The target is a toxin from Bradyrhizobium.

Target sequence: MAEYRLSERTRADLIDIYDFTESRFGKYQAEAYYAGLVRSFGLLADFPLIGQQVDELAAGYRRFRFQSHLIFYTVQPDHVEIRAILHGAQDIRPQLFD

Starting nanobody, numbered sequentially along the chain: QVQLVESGGGLVQAGGSLRLSCAVSGRTSSVIILGWFRQAPGKEREFVAGILVSDDTTYVADSAKGRFTISRDNAKNSVYLQMDSLKPEDTALYYCAALDDDIGTGDNLADLFDYWGQGTQVTVSS

Backbone model:
């Protein structure tokens, strides 16, 4: 069975995204957006190589877009590790990763 | 809109082979995965095989590994499922499906797929 795991950084990112979305658009939209992110993690677990390789940002990282956000993850032998979730409009640079 | 039309189903004896085809047409630029699902009577749709549009990386369900191969031919806009060493338990209605890059919500893998063909019946006799 395909699995995903969330890094501590990702858990913090999810909290920030939920809080921002709720404050701006309300609870229903925040819950729907959060559910979409979680569904995307499931997709990445089932199809680990679907994301674009972005070794120039961080070695071994892949990137997958969900709406306004980019999900960064690595492929492990028995799961995918979700490493960060960043807004696609920001200037994403290598120092944002570890 | 994406249109998917399956063909190649039929009756085959156990141990035999079949090749399913899926003609893919319409607005395909946003499709990221093409795949095959199957549904036996009284059961839920089950993922069989998928292929990534970006680089043709393939995925095959455990129940079909070593026996089924998915491929596609971009010039013909077609996706194929080569089924070898068929067993009676492979008897099912086989669906071609496409997953769009606008990820939806749902409880299982099949719910993520946005477009479906009408299905082609595969019957494997013992």
């Amino acid at each position: 069975m395909a699995e995903y795991r969330l890094s501590e950084r990702t858990r913090a990112d999810l909290i920030d995204i939920y809080d921002f979305t709720e404050s701006r658009f309300g609870k229903y939209q925040a819950e729907a957006y959060y559910a979409g992110l979680v569904r995307s993690f499931g997709l990445l677990a089932d199809f680990p190589l679907i994301g674009q390789q972005v070794d120039e940002l961080a070695a071994g990282y892949r990137r997958f877009r969900f709406q306004s956000h980019l999900i960064f993850y690595t492929v492990q032998p028995d799961h995918v590790e979700i490493r960060a979730i960043l807004h696609g409009a920001q200037d994403i640079r290598p120092q944002l990763f570890d | 809109q994406v249109q998917l039309v399956e063909s190649g189903g039929g009756l085959v004896q156990a141990g035999g082979s079949l090749r399913l085809s899926c003609a893919v047409s319409g607005r395909t630029s946003s499709v990221i995965i093409l795949g095959w699902f199957r549904q036996a009577p009284g059961k839920e749709r089950e993922f069989v095989a998928g292929i990534l549009v970006s680089d043709d990386t393939t995925y095959v369900a455990d129940s079909a590994k070593g026996r089924f191969t998915i491929s596609r031919d971009n010039a013909k806009n077609s996706v194929y499922l080569q089924m070898d060493s068929l067993k009676p338990e492979d008897t099912a209605l086989y669906y071609c499906a496409a997953l769009d890059d606008d990820i939806g919500t749902g409880d299982n893998l099949a719910d993520l797929f946005d477009y479906w063909g009408q299905g082609t019946q595969v019957t494997v006799s013992s």

All structures here are computed, and so is every verdict on whether a change strengthens, weakens or preserves binding; nothing was measured.

## Positions 59 and 106

The first variant changes the binder's tyrosine 59 to isoleucine and glycine 106 to proline. Tyr59, in CDR2, rests on the target's Phe47 and Pro48 and hydrogen-bonds to the backbone of Leu49. The backbone of Gly106, in CDR3, hydrogen-bonds to target Arg39.

The model suggests that the pair may make the binder less potent, so the starting sequence remains the working design. No reliable pose emerges. Isoleucine lacks tyrosine's ring and hydroxyl, and proline restricts the backbone, so either could be responsible.

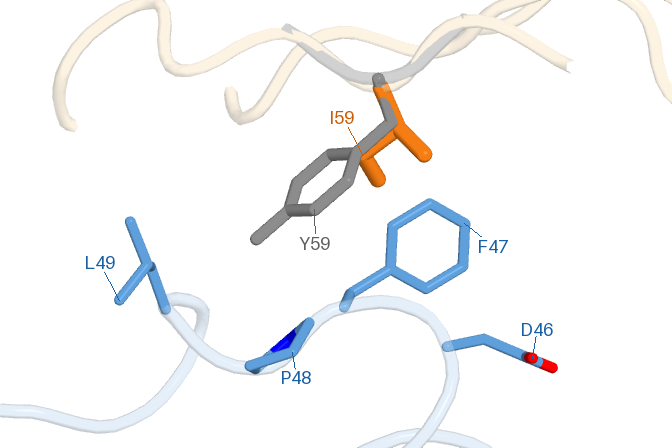
Tyrosine 59 to isoleucine, overlaid on the earlier pose near target Phe47, Pro48 and Leu49, with the old side chain gray, the new one orange and target residues blue. Each close-up shows one of several predicted models, with close polar atoms joined by dashes; a bond that most other predictions lack is treated as absent in the text.

## Position 32

Isoleucine 32, in the binder's CDR1, lies against target Ile50 and Phe64. This variant changes it to leucine.

The calculations indicate that this favors complex formation, and it enters the working design. Leu32 touches the same two residues, so the contacts do not explain the gain; its different branching may simply fit better.

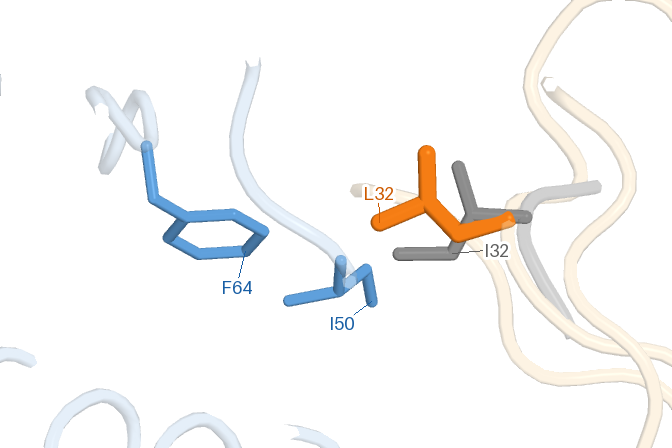
Isoleucine 32 to leucine, beside target Ile50 and Phe64.

## Positions 33 and 105

Next come isoleucine 33 to methionine and threonine 105 to aspartate. The binder's Ile33 meets target Phe47 and Ile50, while Thr105 only grazes target Arg39.

In silico, the pair should raise affinity, and both changes are kept. Met33 retains only Phe47, Asp105 settles against Arg39, and binder Ile103 leaves target Phe66. A negative charge near arginine plausibly helps, but no salt bridge appears and neither change is tested alone.

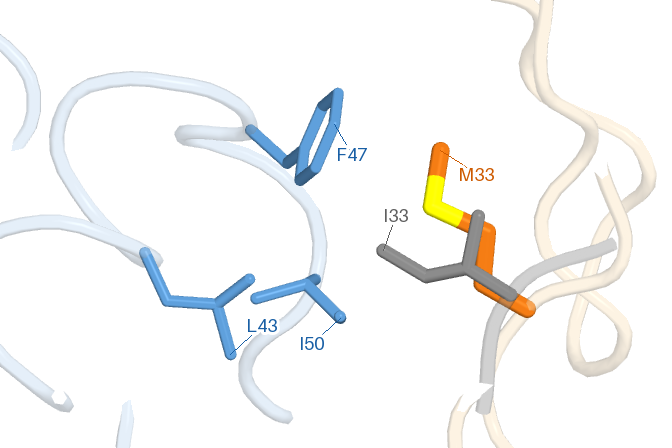
Isoleucine 33 to methionine, with target Leu43, Phe47 and Ile50.

## Positions 32 and 109

This variant changes leucine 32 to histidine and leucine 109 to valine. Leu32 covers target Ile50 and Phe64, and Leu109, in CDR3, leans on target Phe47.

Predicted affinity falls sharply relative to the working design, which stays as it is. The model cannot place this variant with confidence. A polar ring at one hydrophobic contact and a shorter side chain at another could both loosen the packing.

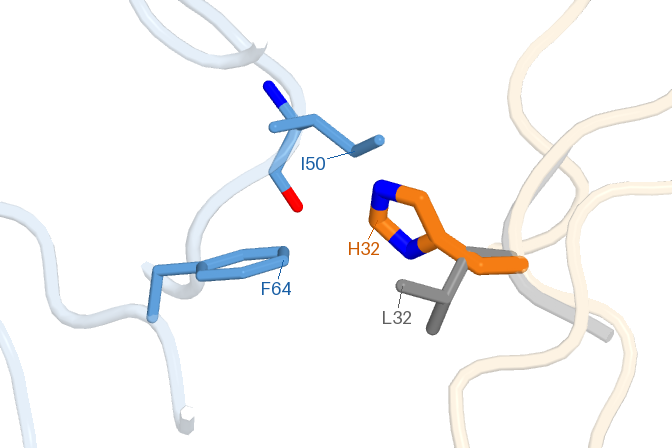
Leucine 32 to histidine, overlaid on the earlier pose by target Ile50 and Phe64.

## Positions 106 and 109

Here glycine 106 becomes histidine and leucine 109 becomes lysine. Gly106 now just brushes target Arg39, and Leu109 sits on target Phe47.

According to the model, these changes likely diminish binding greatly, and they are dropped. The pose shifts: His106 hydrogen-bonds to the target's Arg65 backbone and touches Phe66, while the Lys109 backbone bonds to target Arg39. Binder Met33 and Leu99 gain target Ile50 and Phe64, respectively. These additions apparently cannot offset losing the contacts of position 109 with Phe47 and of binder Asp105 with Arg39.

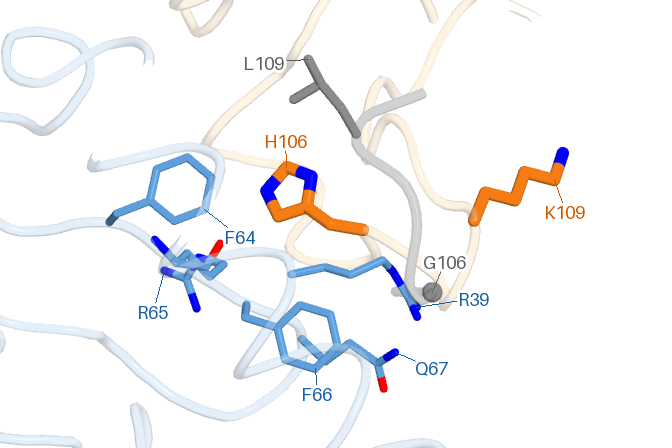
Glycine 106 to histidine and leucine 109 to lysine, with the old binder overlaid on the new pose near target Arg39, Arg65 and Phe66.

## Positions 103 and 112

Two CDR3 residues change: isoleucine 103 to tyrosine and leucine 112 to glutamine. In the working design, Ile103 contacts Arg39 and Ser40 on a target helix, and Leu112 contacts Arg39 and Leu43.

Within the binder, these changes are predicted to decrease affinity severely, and neither is kept. No trustworthy pose results. Tyrosine may be too bulky, or glutamine too polar, for this face of the helix.

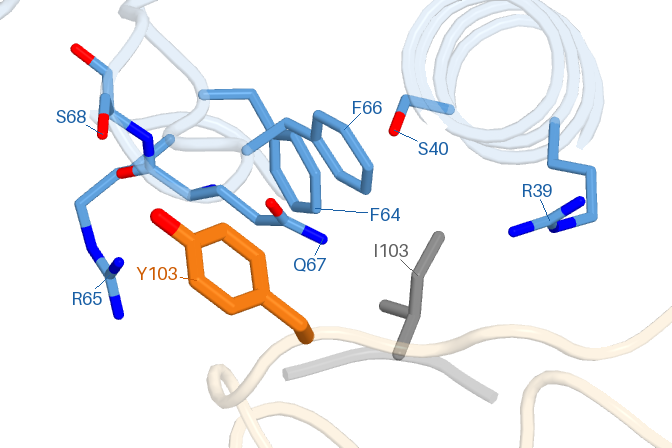
Isoleucine 103 to tyrosine, overlaid on the earlier pose near target Arg39, Ser40 and Phe64.

## Positions 52 and 104

This variant changes leucine 52 to glycine and glycine 104 to threonine. Leu52, in CDR2, nestles against Leu49 and Ile50 in a target loop; Gly104 scarcely reaches target Arg39.

The pair may leave the binder far less potent, by prediction, and is set aside. The binding pose is uncertain. Glycine removes a hydrophobic side chain entirely, while threonine may restrict the shape of CDR3.

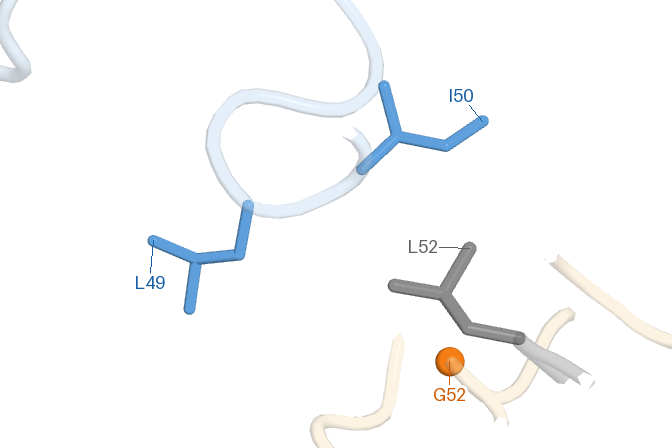
Leucine 52 to glycine, beside target Leu49 and Ile50.

## Position 103

The binder's isoleucine 103, which lies against target Arg39 and Ser40, changes to valine.

The calculations indicate that this strongly disfavors complex formation, so Ile103 stays. Val103 touches target Phe64 instead. Binder Asp101 loses its salt bridge with target Arg65, and binder Asp105 leaves Arg39. One missing carbon seems enough to unsettle neighboring CDR3 contacts.

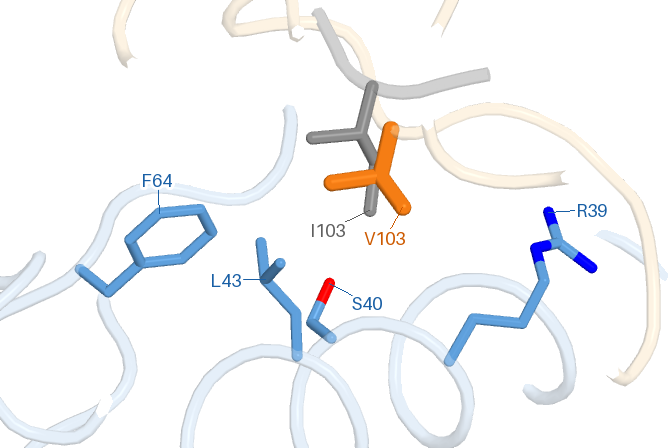
Isoleucine 103 to valine, among target Arg39, Ser40, Leu43 and Phe64.

## Positions 105 and 109

Aspartate 105 changes to isoleucine and leucine 109 to tyrosine. The old binder residues touch target Arg39 and Phe47, respectively.

In silico, the pair should lower affinity, and the working design stands. Ile105 moves to target Ala32 and Phe66, and Tyr109 spreads over target Leu43, Asp46 and Phe47. Binder Met33, Asp101 and Ile103 also gain contacts. A broader interface is not necessarily a better one, and losing the acid beside Arg39 may outweigh these additions.

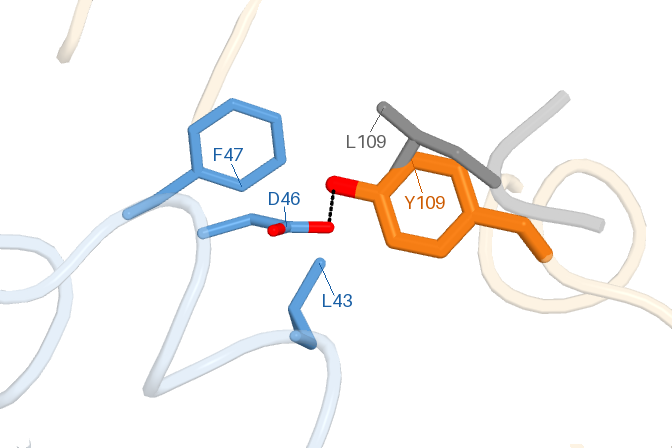
Leucine 109 to tyrosine, with target Leu43, Asp46 and Phe47.

## Position 31

Valine 31, in CDR1, has no lasting contact with the target. This variant changes it to isoleucine.

Computed affinity is roughly maintained, and the working design keeps valine. Ile31 makes no stable contact either, which probably explains why the extra carbon matters little.

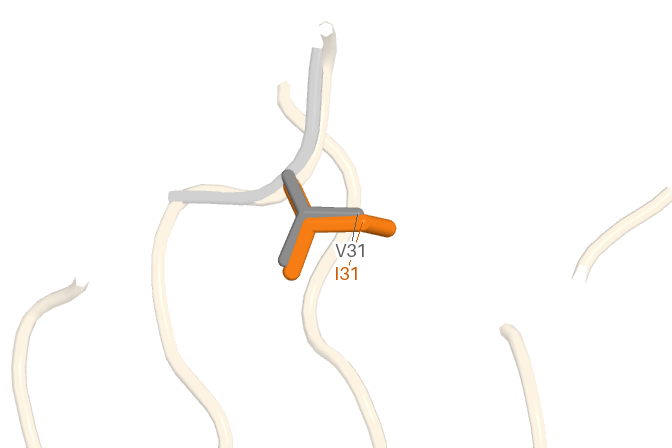
Valine 31 to isoleucine, with no target residue near enough to draw.

## Positions 103 and 106

This variant combines isoleucine 103 to asparagine with glycine 106 to proline. Ile103 rests on target Arg39 and Ser40, and Gly106 is at the fringe of Arg39.

From what the model says, binding likely weakens drastically, and both changes are discarded. There is no dependable pose. Along with the tyrosine and valine variants, this suggests that position 103 needs isoleucine's shape, although proline may contribute.

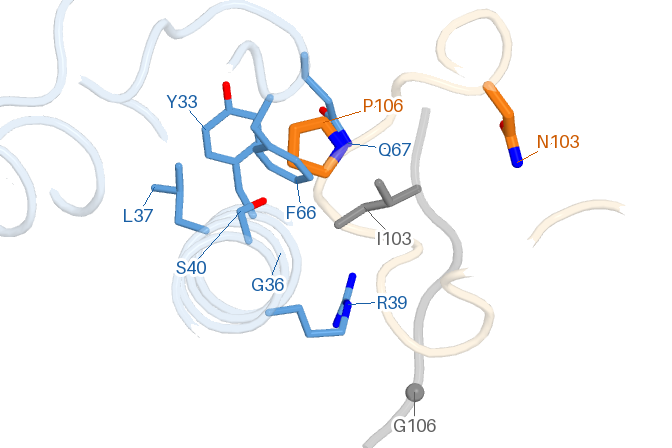
Isoleucine 103 to asparagine and glycine 106 to proline, overlaid on the earlier pose near target Arg39, Ser40 and Phe66.

## Positions 52 and 114

Leucine 52 changes to isoleucine and aspartate 114 to asparagine. Leu52 touches target Leu49 and Ile50, whereas Asp114, in CDR3, has no consistent partner on the target.

Together the changes increase the binder's predicted affinity, and both join the working design. Ile52 keeps the same partners, Asn114 still has none, and binder Met33 now reaches target Ile50. Snugger packing around that loop could explain the gain, but so could removing a negative charge.

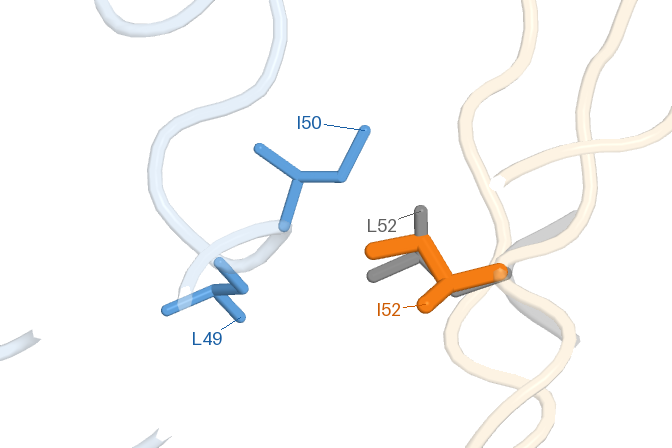
Leucine 52 to isoleucine, against target Leu49 and Ile50.

## Positions 59 and 99

Here tyrosine 59 becomes leucine and leucine 99 becomes threonine. Tyr59 contacts target Phe47 and Pro48 and bonds to the Leu49 backbone. Leu99, in CDR3, meets target Leu43.

The model suggests that this pair may render the binder much less potent, and it is not carried forward. No convincing pose is found. Leucine cannot supply a side-chain hydrogen bond, and threonine offers less hydrophobic surface.

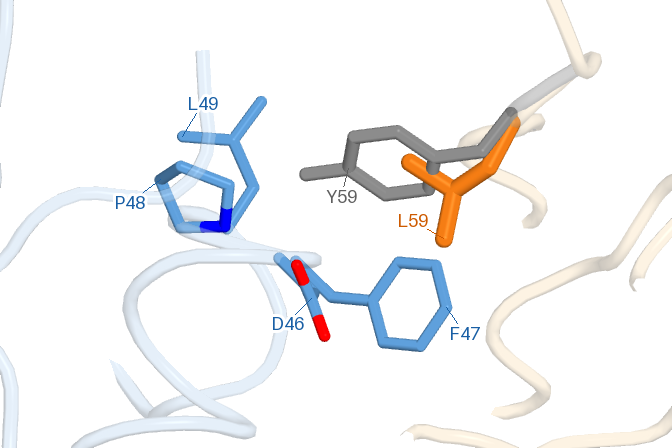
Tyrosine 59 to leucine, overlaid on the earlier pose by target Phe47, Pro48 and Leu49.

## Position 99

This variant changes only leucine 99, the binder residue resting on target Leu43, to threonine.

The calculations indicate that complex formation is heavily disfavored, so Leu99 remains. Thr99 has no steady hold on the target, probably because it is too short and polar. This change alone could account for the previous result, leaving the role of Tyr59 unresolved.

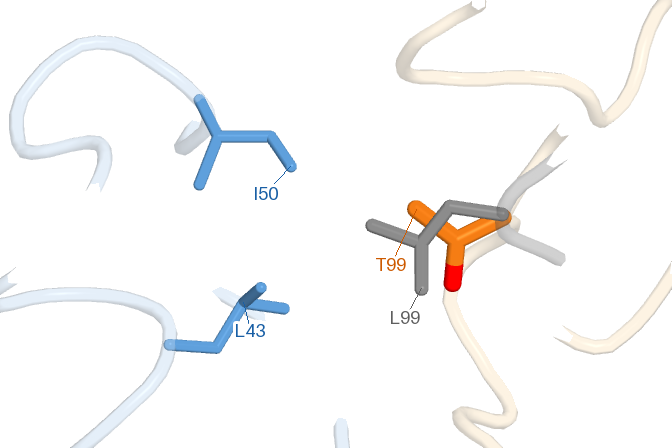
Leucine 99 to threonine, near target Leu43 and Ile50.

## Positions 54 and 57

In CDR2, serine 54 changes to arginine and threonine 57 to valine. Ser54 makes no regular target contact, and Thr57 lies against target Leu49.

In silico, the pair should raise affinity, and the working design takes both. Arg54 hydrogen-bonds to the backbone of target Leu49, Ile50 and Gly51, while Val57 gives Leu49 a fully nonpolar partner. These features seem to outweigh Arg54's closeness to the like-charged target Arg62 and the loss of binder Leu32's contact with Ile50.

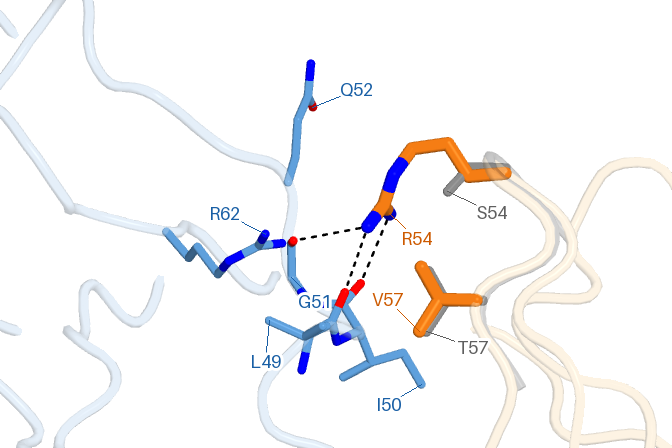
Serine 54 to arginine and threonine 57 to valine, with target Leu49, Ile50, Gly51 and Arg62.

## Positions 54 and 105

This variant changes arginine 54 to serine and aspartate 105 to proline. Arg54 bonds to the target backbone from Leu49 to Gly51, and Asp105 sits against target Arg39.

Predicted affinity decreases, and the working design is retained. Ser54 loses the hydrogen bonds, Pro105 hardly touches Arg39, and binder Met33 leaves target Ile50. This fits a useful role for Arg54, though the proline prevents a clean test.

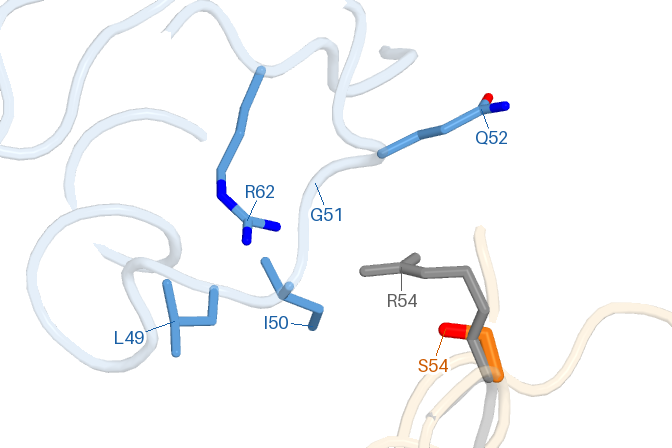
Arginine 54 to serine, near target Leu49, Ile50, Gly51 and Arg62.

## The resulting design

The best design overall carries Leu32, Met33, Ile52, Arg54, Val57, Asp105 and Asn114. It is predicted to bind far better than the starting nanobody, with a confidently modelled interface.

Final sequence: QVQLVESGGGLVQAGGSLRLSCAVSGRTSSVLMLGWFRQAPGKEREFVAGIIVRDDVTYVADSAKGRFTISRDNAKNSVYLQMDSLKPEDTALYYCAALDDDIGDGDNLADLFNYWGQGTQVTVSS

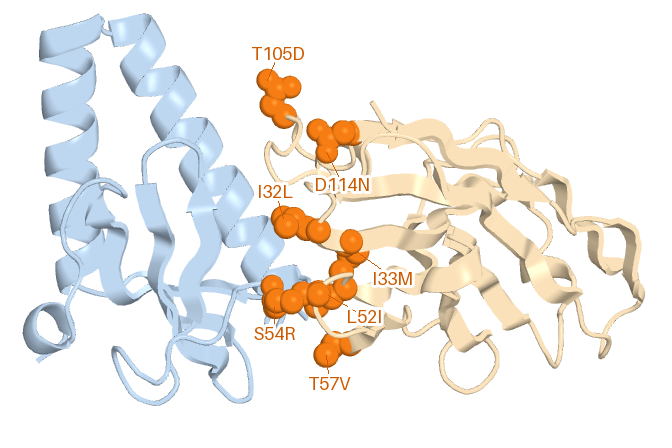
The whole final complex, with the target pale blue, the binder pale orange and side chains that differ from the start as orange spheres.

The predictions favor hydrophobic cover for the target's Phe47, supplied by binder Met33, Tyr59, Leu109, Phe113 and the binder's own framework Phe47. They also favor aliphatic side chains at binder positions 52 and 57 against the target's Leu49 and Ile50 loop, and leucine at 32 against target Phe64. The loop's backbone takes hydrogen bonds from binder Arg54 and Tyr59.

Along the target's helix, the favored designs place binder Leu99 and Leu112 on Leu43, and Ile103 and Asp105 by Arg39, while binder Asp101 pairs with Arg65 on a target strand. The clearest things to avoid are shortening Leu99 or Ile103, since a single change at either carries a large predicted cost. Polar or smaller replacements at the other hydrophobic contacts, and proline or bulk at CDR3's glycines, also fare poorly, though only in paired changes that cannot be judged separately.